# Substitutions in a nanobody against PemK

The target is the growth inhibitor PemK from Flavobacteriaceae.

Target sequence: MAFQRGDIVMVYFDLPYSETNDSHPAIIISNEDVYEEDGLYICVMMTSSTNNDKYSFIVTDDMLVKKNNKPFSQVRCHLISNIEHDAIKSGCVNSMKSTSVDRLVARISTVVLS

Starting nanobody, numbered sequentially rather than by an antibody scheme: QWQLVESGGGLVQAGGSLRLSCTASGFTTPMKDSAWYRQTAGNEREWVAFIDSPGLTNYAKSVKGRFTISRDNAKNTVYLQMNSLKPEDTAVYYCATPFEDLEEEINKVYWGQGTPVTVSS

Predicted starting complex, target first:
Amino acid sequence: MAFQRGDIVMVYFDLPYSETNDSHPAIIISNEDVYEEDGLYICVMMTSSTNNDKYSFIVTDDMLVKKNNKPFSQVRCHLISNIEHDAIKSGCVNSMKSTSVDRLVARISTVVLS
Amino acid sequence: QWQLVESGGGLVQAGGSLRLSCTASGFTTPMKDSAWYRQTAGNEREWVAFIDSPGLTNYAKSVKGRFTISRDNAKNTVYLQMNSLKPEDTAVYYCATPFEDLEEEINKVYWGQGTPVTVSS
Repeated sequence: MAFQRGDIVMVYFDLPYSETNDSHPAIIISNEDVYEEDGLYICVMMTSSTNNDKYSFIVTDDMLVKKNNKPFSQVRCHLISNIEHDAIKSGCVNSMKSTSVDRLVARISTVVLS
Repeated sequence: QWQLVESGGGLVQAGGSLRLSCTASGFTTPMKDSAWYRQTAGNEREWVAFIDSPGLTNYAKSVKGRFTISRDNAKNTVYLQMNSLKPEDTAVYYCATPFEDLEEEINKVYWGQGTPVTVSS
């Protein structure tokens, strides 16, 4: 079954220095049609870094379908990628609530795509 | 609008205890998720303890069993009880809480100024 908008997944990205088994959390922001037509997801990288700048979107537990019970994380609004389904290491580990994804997308539009 | 003030730091002998406090002021809403971090010179801030809005807690491996995070909603204050302190616990301790206001387009983490803790051997 395809992943959906708001799903948080672990993704293999091409990394320098040929590291293997590295995966990074990312949130899917594309709709179902992108996957159905091109076999791709559009995602944005997440990190546990505490450094904030204008590209940070802070994720809190009330934004998540499942309580995370871990230190705060952020979405790096400018680190946008397309990925294929087989680049996803494990299934959906959590999901961001639809209204919170709407706010994330609005933030990306404001700070990256304007 | 939010102001976080840490207190309770100081000099303590190894094996001793300290209780840190972090009080939020300047608003009427209670803190939601809250965390303690610590930092030594030249290094990134290291996570120590976390408490979510309902009160569920989690800890870094290095402090689990020795440190306890708690919250008093009536005082809008988060505490870190530190027992069995070691010289490795020497750092500046910061509290942090995220805040979001949709109307003001605010989405950021608020940090206190920090309270230094020194554990002597």

Every structure and binding change here comes from a model's prediction of each variant's interface, not from measurement.

## Trial 1: L56T+T97G

The nanobody's L56, in CDR2, rests against target N69, while its T97, in CDR3, only grazes target F72. What happens when both shrink, in L56T+T97G?

Predicted binding is reduced relative to the start, which remains the parent sequence, the best design so far. The model cannot place the variant with confidence, so there are no new contacts to interpret, and neither substitution can be singled out.

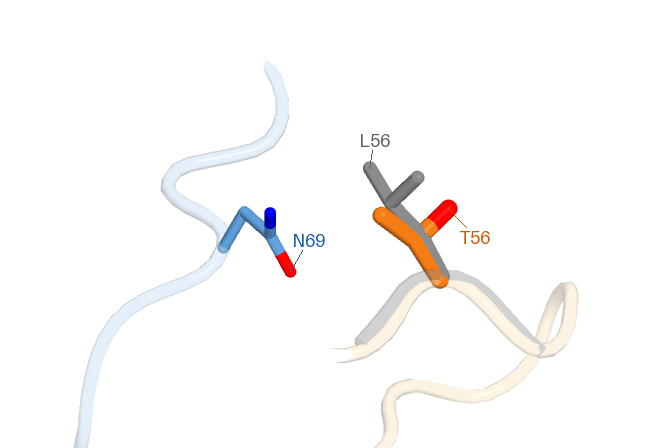
L56T laid onto the parent's pose near target N69, with the old side chain gray, the new one orange and the target's residues blue. These views use one predicted model apiece and draw its polar contacts as dashes; only those that persist from model to model count as bonds in the text.

## Trial 2: T97I+V109W

Binder V109, in CDR3, lies against target I58 and F72, the ring that binder T97 brushes. Does this hydrophobic patch welcome the extra nonpolar surface of T97I+V109W?

The pair is predicted to diminish binding and is dropped. No reliable arrangement of the complex emerges. Tryptophan may be too bulky for the valine's place, though the isoleucine could also be responsible.

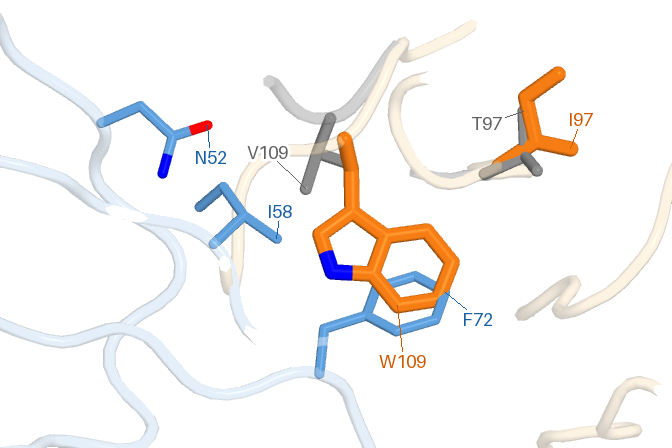
T97I+V109W laid onto the parent's pose, with target N52, I58 and F72.

## Trial 3: E105D

Binder E105, in CDR3, has no consistent partner on the target. Does it matter if E105D shortens it by one methylene group?

This variant is less likely to bind, by the model, and the glutamate stays. Its position on the target becomes uncertain, a result the contacts do not explain.

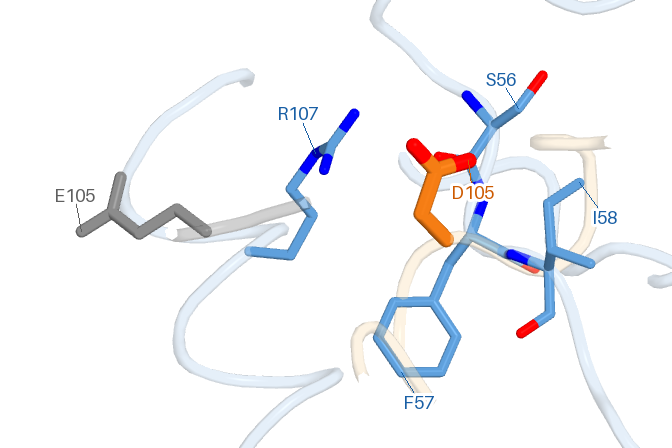
E105D laid onto the parent's pose, with target S56, F57, I58 and R107.

## Trial 4: D52R

In CDR2, binder D52 sits close to another negative charge, target D61. What follows from reversing the binder's charge with D52R?

Predicted affinity decreases, so the parent sequence stands. The model finds no dependable placement, and hence no evidence of a new salt bridge. Arginine is much longer than aspartate, and its size or charge may suit the other neighbors poorly.

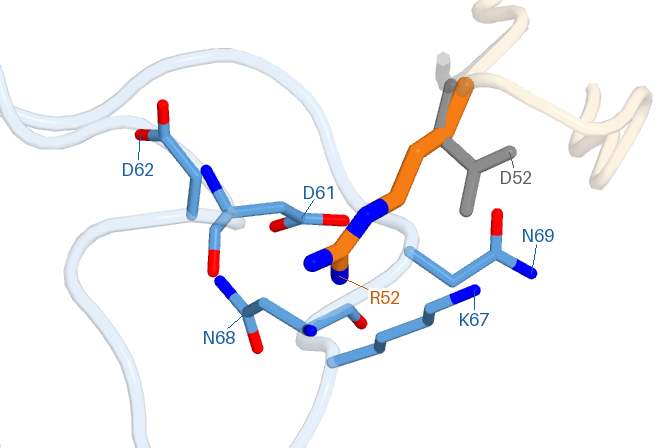
D52R laid onto the parent's pose, with target D61, D62, K67, N68 and N69.

## Trial 5: L56D

Binder L56 presents a hydrocarbon side chain to the polar target N69. How does a carboxylate fare there, in L56D?

The substitution is predicted to boost binding and enters the parent sequence. Binder D56 forms a salt bridge with target K67. Elsewhere, the backbone of binder T57 gains a hydrogen bond to target N69, and binder P98 meets target I58. Pairing with the lysine probably accounts for the gain, since neither leucine nor the threonine tried earlier offers a charge.

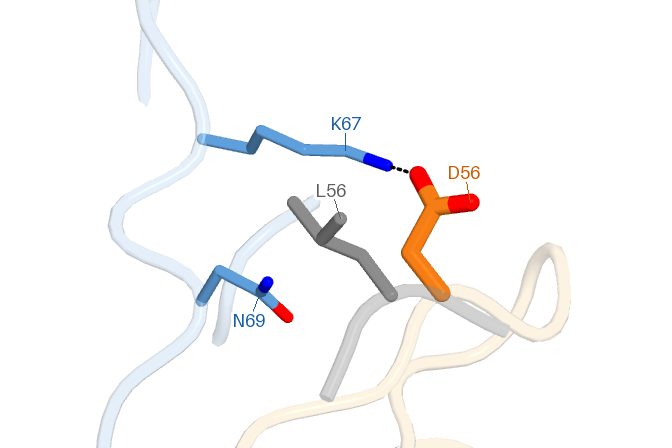
L56D with target K67 and N69.

## Trial 6: E105D

In the new parent sequence, the backbone of binder E105 hydrogen-bonds to target R107. What does E105D do in this setting?

Predicted binding is essentially unchanged, and the substitution is not kept. Binder D105 retains the backbone bond and adds a salt bridge to target R107, while binder P98 loses touch with target I58. These may offset each other, or an exposed salt bridge may simply be worth little.

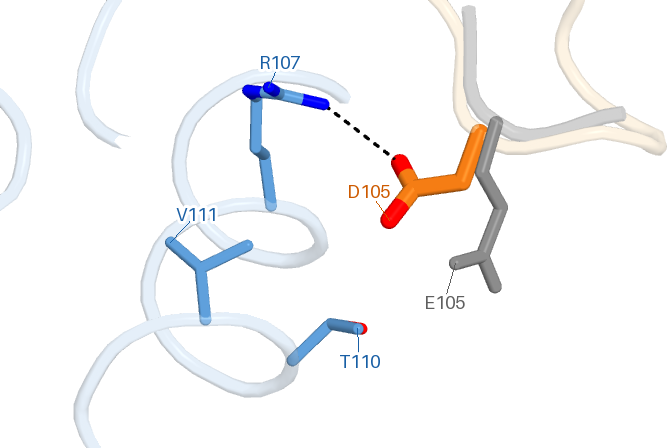
E105D with target R107, T110 and V111.

## Trial 7: D33E+N107V

Binder D33, in CDR1, touches target T60 and F72 and hydrogen-bonds to the backbone of target D61, despite their like charges. Binder N107, in CDR3, lies against target F57 and I58 and bonds to the latter's backbone. What comes of lengthening the acid and making the other site nonpolar, in D33E+N107V?

Predicted affinity increases greatly, and both substitutions are carried forward. Binder E33 keeps the aspartate's contacts and also leans on target D61, while binder V107 gives up the hydrogen bond and sits against target I58 and T60. Binder A35 and Y37 now reach target P71, and binder W47 reaches target K70. In exchange, binder K32 loses its salt bridge to target D62, and binder F50 leaves target D61 and F72.

A closer fit against the target's loop around P71 may outweigh those losses, but the credit cannot be divided between the substitutions.

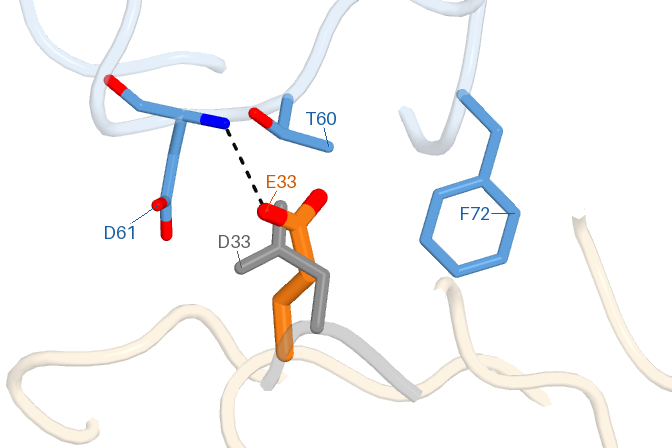
D33E with target T60, D61 and F72.

## Trial 8: E33H+F50Q

Binder E33 now contacts target T60, D61 and F72, and binder F50, in CDR2, lies along target N69, K70 and P71. How does the interface respond to E33H+F50Q?

The pair is predicted to be harmful and is set aside. Binder H33 touches target D61 and F72 but lacks the backbone hydrogen bond, and binder Q50 only skims target N68 through P71. Binder A35 and W47 also lose their contacts with target P71 and K70, respectively. The missing bond, the missing phenyl ring or both could be the cause.

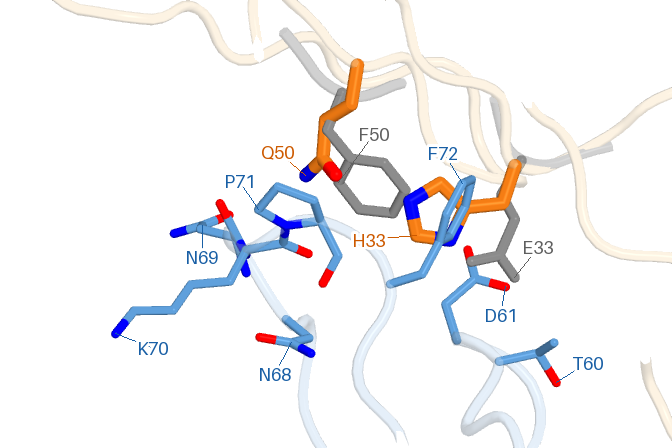
E33H+F50Q with target T60, D61 and N68 through F72.

## Trial 9: E105D+I106L

The backbone of binder E105 now bonds to target R103, and its CDR3 neighbor I106 rests on target R107. Do two conservative substitutions, E105D+I106L, make a difference along this target helix?

They are predicted to be harmless but bring no clear gain, so the parent sequence stays. Binder D105 adds a salt bridge with target R103, and binder L106 still rests on target R107. Leucine seems to supply much the same nonpolar surface as isoleucine.

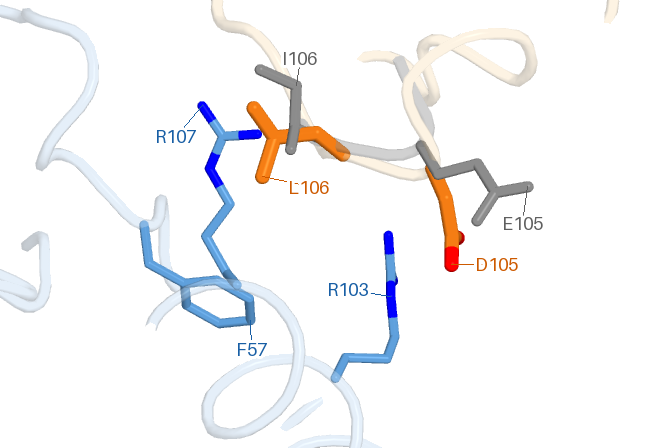
E105D+I106L with target F57, R103 and R107.

## Trial 10: S53K+N58T

In CDR2, binder S53 hydrogen-bonds to target D61, while binder N58 lies against target N69 and bonds to its backbone. What should we expect from S53K+N58T, which puts a positive charge near that aspartate?

Predicted binding is reduced, and neither is kept. Binder K53 finds no lasting partner and binder T58 hardly reaches target N69, although binder F50 regains target D61. Lost hydrogen bonds at either site are a plausible cause, with no salt bridge formed to replace them.

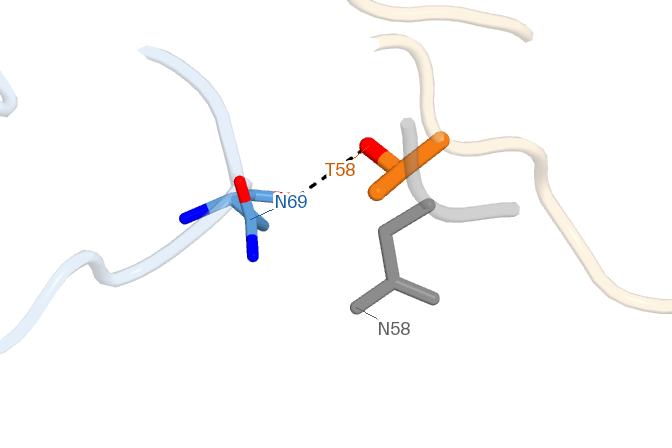
N58T with target N69.

## Trial 11: P98A+E105D

Binder P98, in CDR3, contacts target T60 and F72, and binder E105 has its backbone bond to target R103. What happens when P98A+E105D trims both?

The variant is more likely to bind, by the model, and becomes the parent sequence. Binder A98 touches only target F72, and binder D105 adds its salt bridge to target R103. Binder K32 meets target T60 and recovers its salt bridge with target D62, while binder D52 pairs with target K67. Target D61 loses its hydrogen bonds to binder S53 and its packing with binder E33.

Removing the proline may let the loops resettle. E105D has brought no gain before, which hints at P98A, but no trial tests that substitution alone.

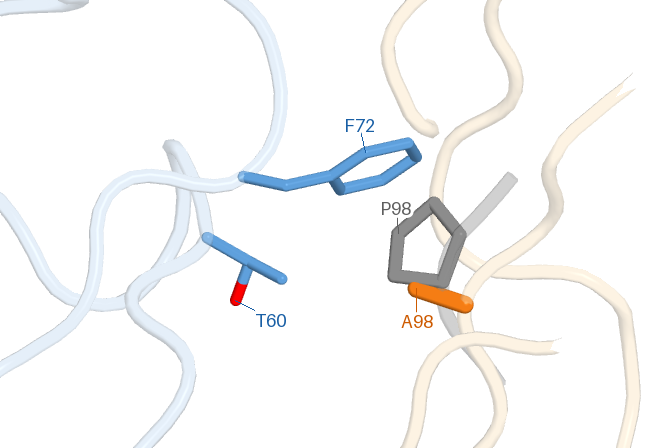
P98A with target T60 and F72.

## Trial 12: A96V

Binder A96, at the base of CDR3, also touches target F72. What does the ring make of a larger neighbor, in A96V?

Predicted affinity stays about level, and the alanine is retained. Binder V96 contacts target F72, but binder A35 no longer does, so one contact apparently just replaces another.

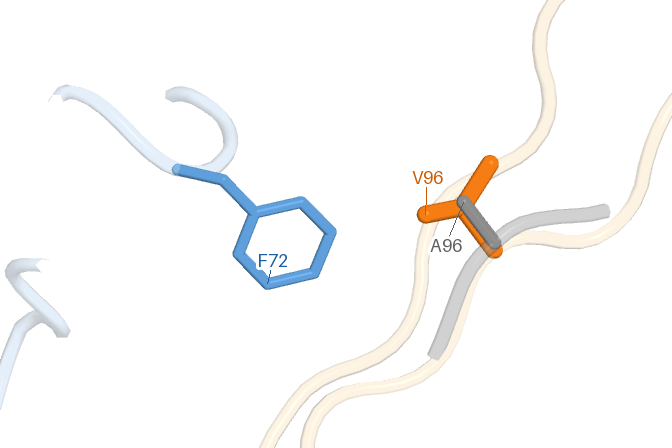
A96V with target F72.

## Trial 13: D105N

Binder D105 holds target R103 through a backbone hydrogen bond and a salt bridge. How much changes when D105N removes the charge but preserves the shape?

Predicted binding is about the same, and the parent sequence keeps its aspartate. Binder N105 makes only the backbone bond, suggesting that the salt bridge contributes little.

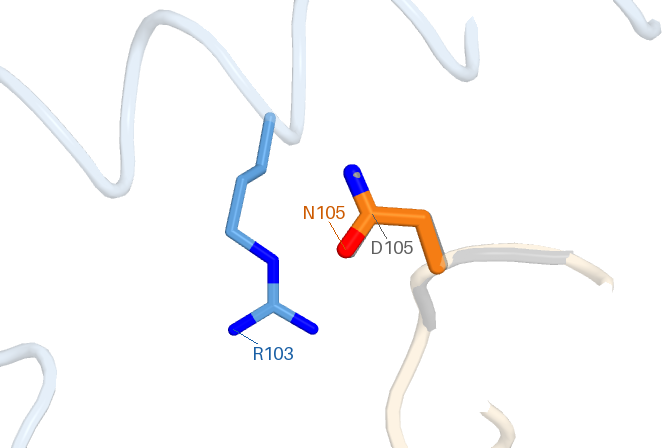
D105N with target R103.

## Trial 14: E33R

Binder E33 touches target T60 and F72 and bonds to the backbone of target D61, still close to that residue's negative charge. What if E33R supplies the opposite charge?

Predicted affinity decreases sharply, and the glutamate stays. Binder R33 does form a salt bridge with target D61, along with bonds to the backbone of target N68 and K70 and contacts with target P71 and F72. However, binder N58 lets go of target N69, and binder A98 of target F72. The long side chain probably disturbs the fit of this target loop, at a cost its new contacts cannot repay.

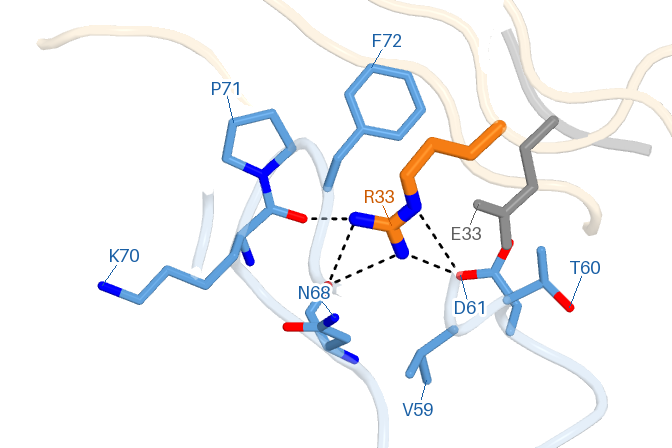
E33R with target T60, D61, N68, K70, P71 and F72.

## Trial 15: D105W+I106W

Binder D105 pairs with target R103, and binder I106 lies against target F57 and R107. How do two large aromatic side chains fare here, in D105W+I106W?

They are predicted to diminish binding greatly and are discarded. Binder W105 keeps the backbone bond and trades the salt bridge for packing against target R103 and A106. Binder W106 touches target R107 but no longer F57. Since the charge at binder position 105 appears dispensable, bulk or the lost phenylalanine contact is the likelier cause, though neither tryptophan is tested alone.

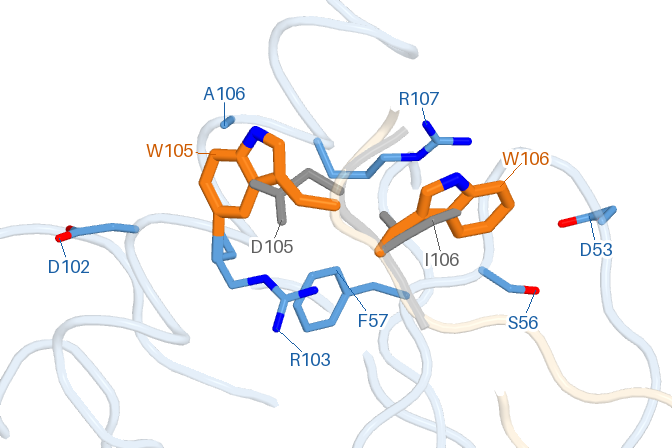
D105W+I106W with target residues including F57, R103, A106 and R107.

## Trial 16: I106E

Of the two target residues that binder I106 touches, F57 is aromatic and R107 is positively charged. How does an acid do between them, in I106E?

The variant is far less likely to bind, by the model, so the isoleucine remains. Binder E106 forms a salt bridge with target R107, but binder E104 loses its own to that arginine, and the contact with target F57 disappears. Binder D52 and S53 gain contacts with target D61, while binder N58 loosens against target N69. It seems that hydrophobic packing is given up merely to exchange one salt bridge for another.

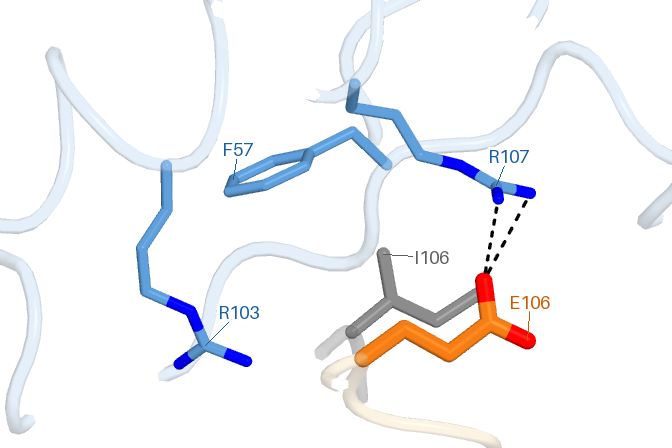
I106E with target F57, R103 and R107.

## Trial 17: D105K+V109M

Binder D105 faces target R103, and binder V109 sits on target I58 and F72. What results from reversing the first one's charge and lengthening the second, in D105K+V109M?

The combination is predicted to be harmful and is not adopted. Binder K105 keeps only the backbone bond. Binder M109 retains the valine's partners and gains a bond from its backbone to target N52. Elsewhere, binder A35 leaves target F72, binder F50 leaves target P71, and binder E33 approaches the like charge of target D62. Lysine may be repelled by the arginine, or methionine may shift the packing; this trial cannot separate the two.

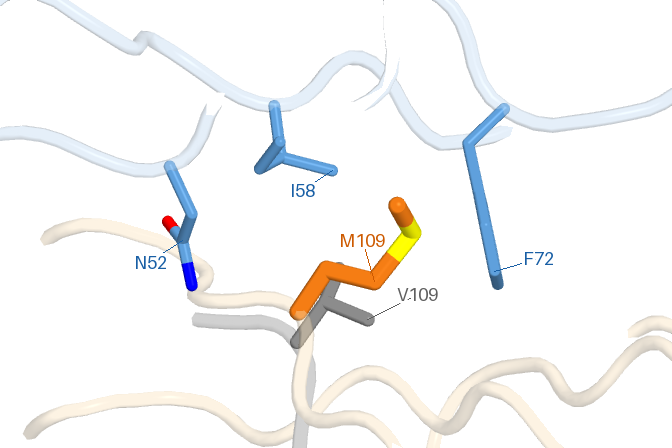
V109M with target N52, I58 and F72.

## The design with D33E+L56D+P98A+E105D+N107V

The best design overall comes from trial 11, and its predicted binding is greatly improved over the start, with a confidently modelled interface.

Final sequence: QWQLVESGGGLVQAGGSLRLSCTASGFTTPMKESAWYRQTAGNEREWVAFIDSPGDTNYAKSVKGRFTISRDNAKNTVYLQMNSLKPEDTAVYYCATAFEDLEEDIVKVYWGQGTPVTVSS

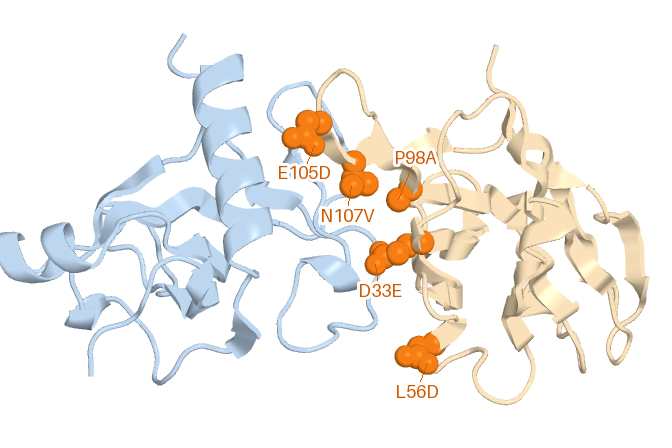
The whole final complex, with the target pale blue, the binder pale orange and the side chains that differ from the start as orange spheres.

## What does PemK want from a binder?

The predictions favor a close, largely nonpolar fit around target P71 and F72 and the nearby F57, I58 and T60. The binder supplies it with small side chains at A35, A96 and A98, branched ones at I106, V107 and V109, and aromatic rings at Y37, W47 and F50. Its framework Y37 and W111 also cover target T50.

Around this core, the model favors an acid at binder position 56, which joins binder D52 in pairing with target K67. Binder E33 and N58 provide hydrogen bonds to the target's backbone, and binder K32 pairs with target D62. The binder's acidic E100, E104 and D105 face target R103 and R107, although asparagine serves about as well at binder position 105.

The predictions disfavor arginine at binder positions 33 and 52, however inviting target D61 looks, and an acid in place of binder I106. Less certainly, because the substitutions come in pairs, they disfavor tryptophan at binder positions 105, 106 and 109, and the loss of binder F50 or N58. Above all, they favor preserving packing and backbone hydrogen bonds over adding a salt bridge at their expense.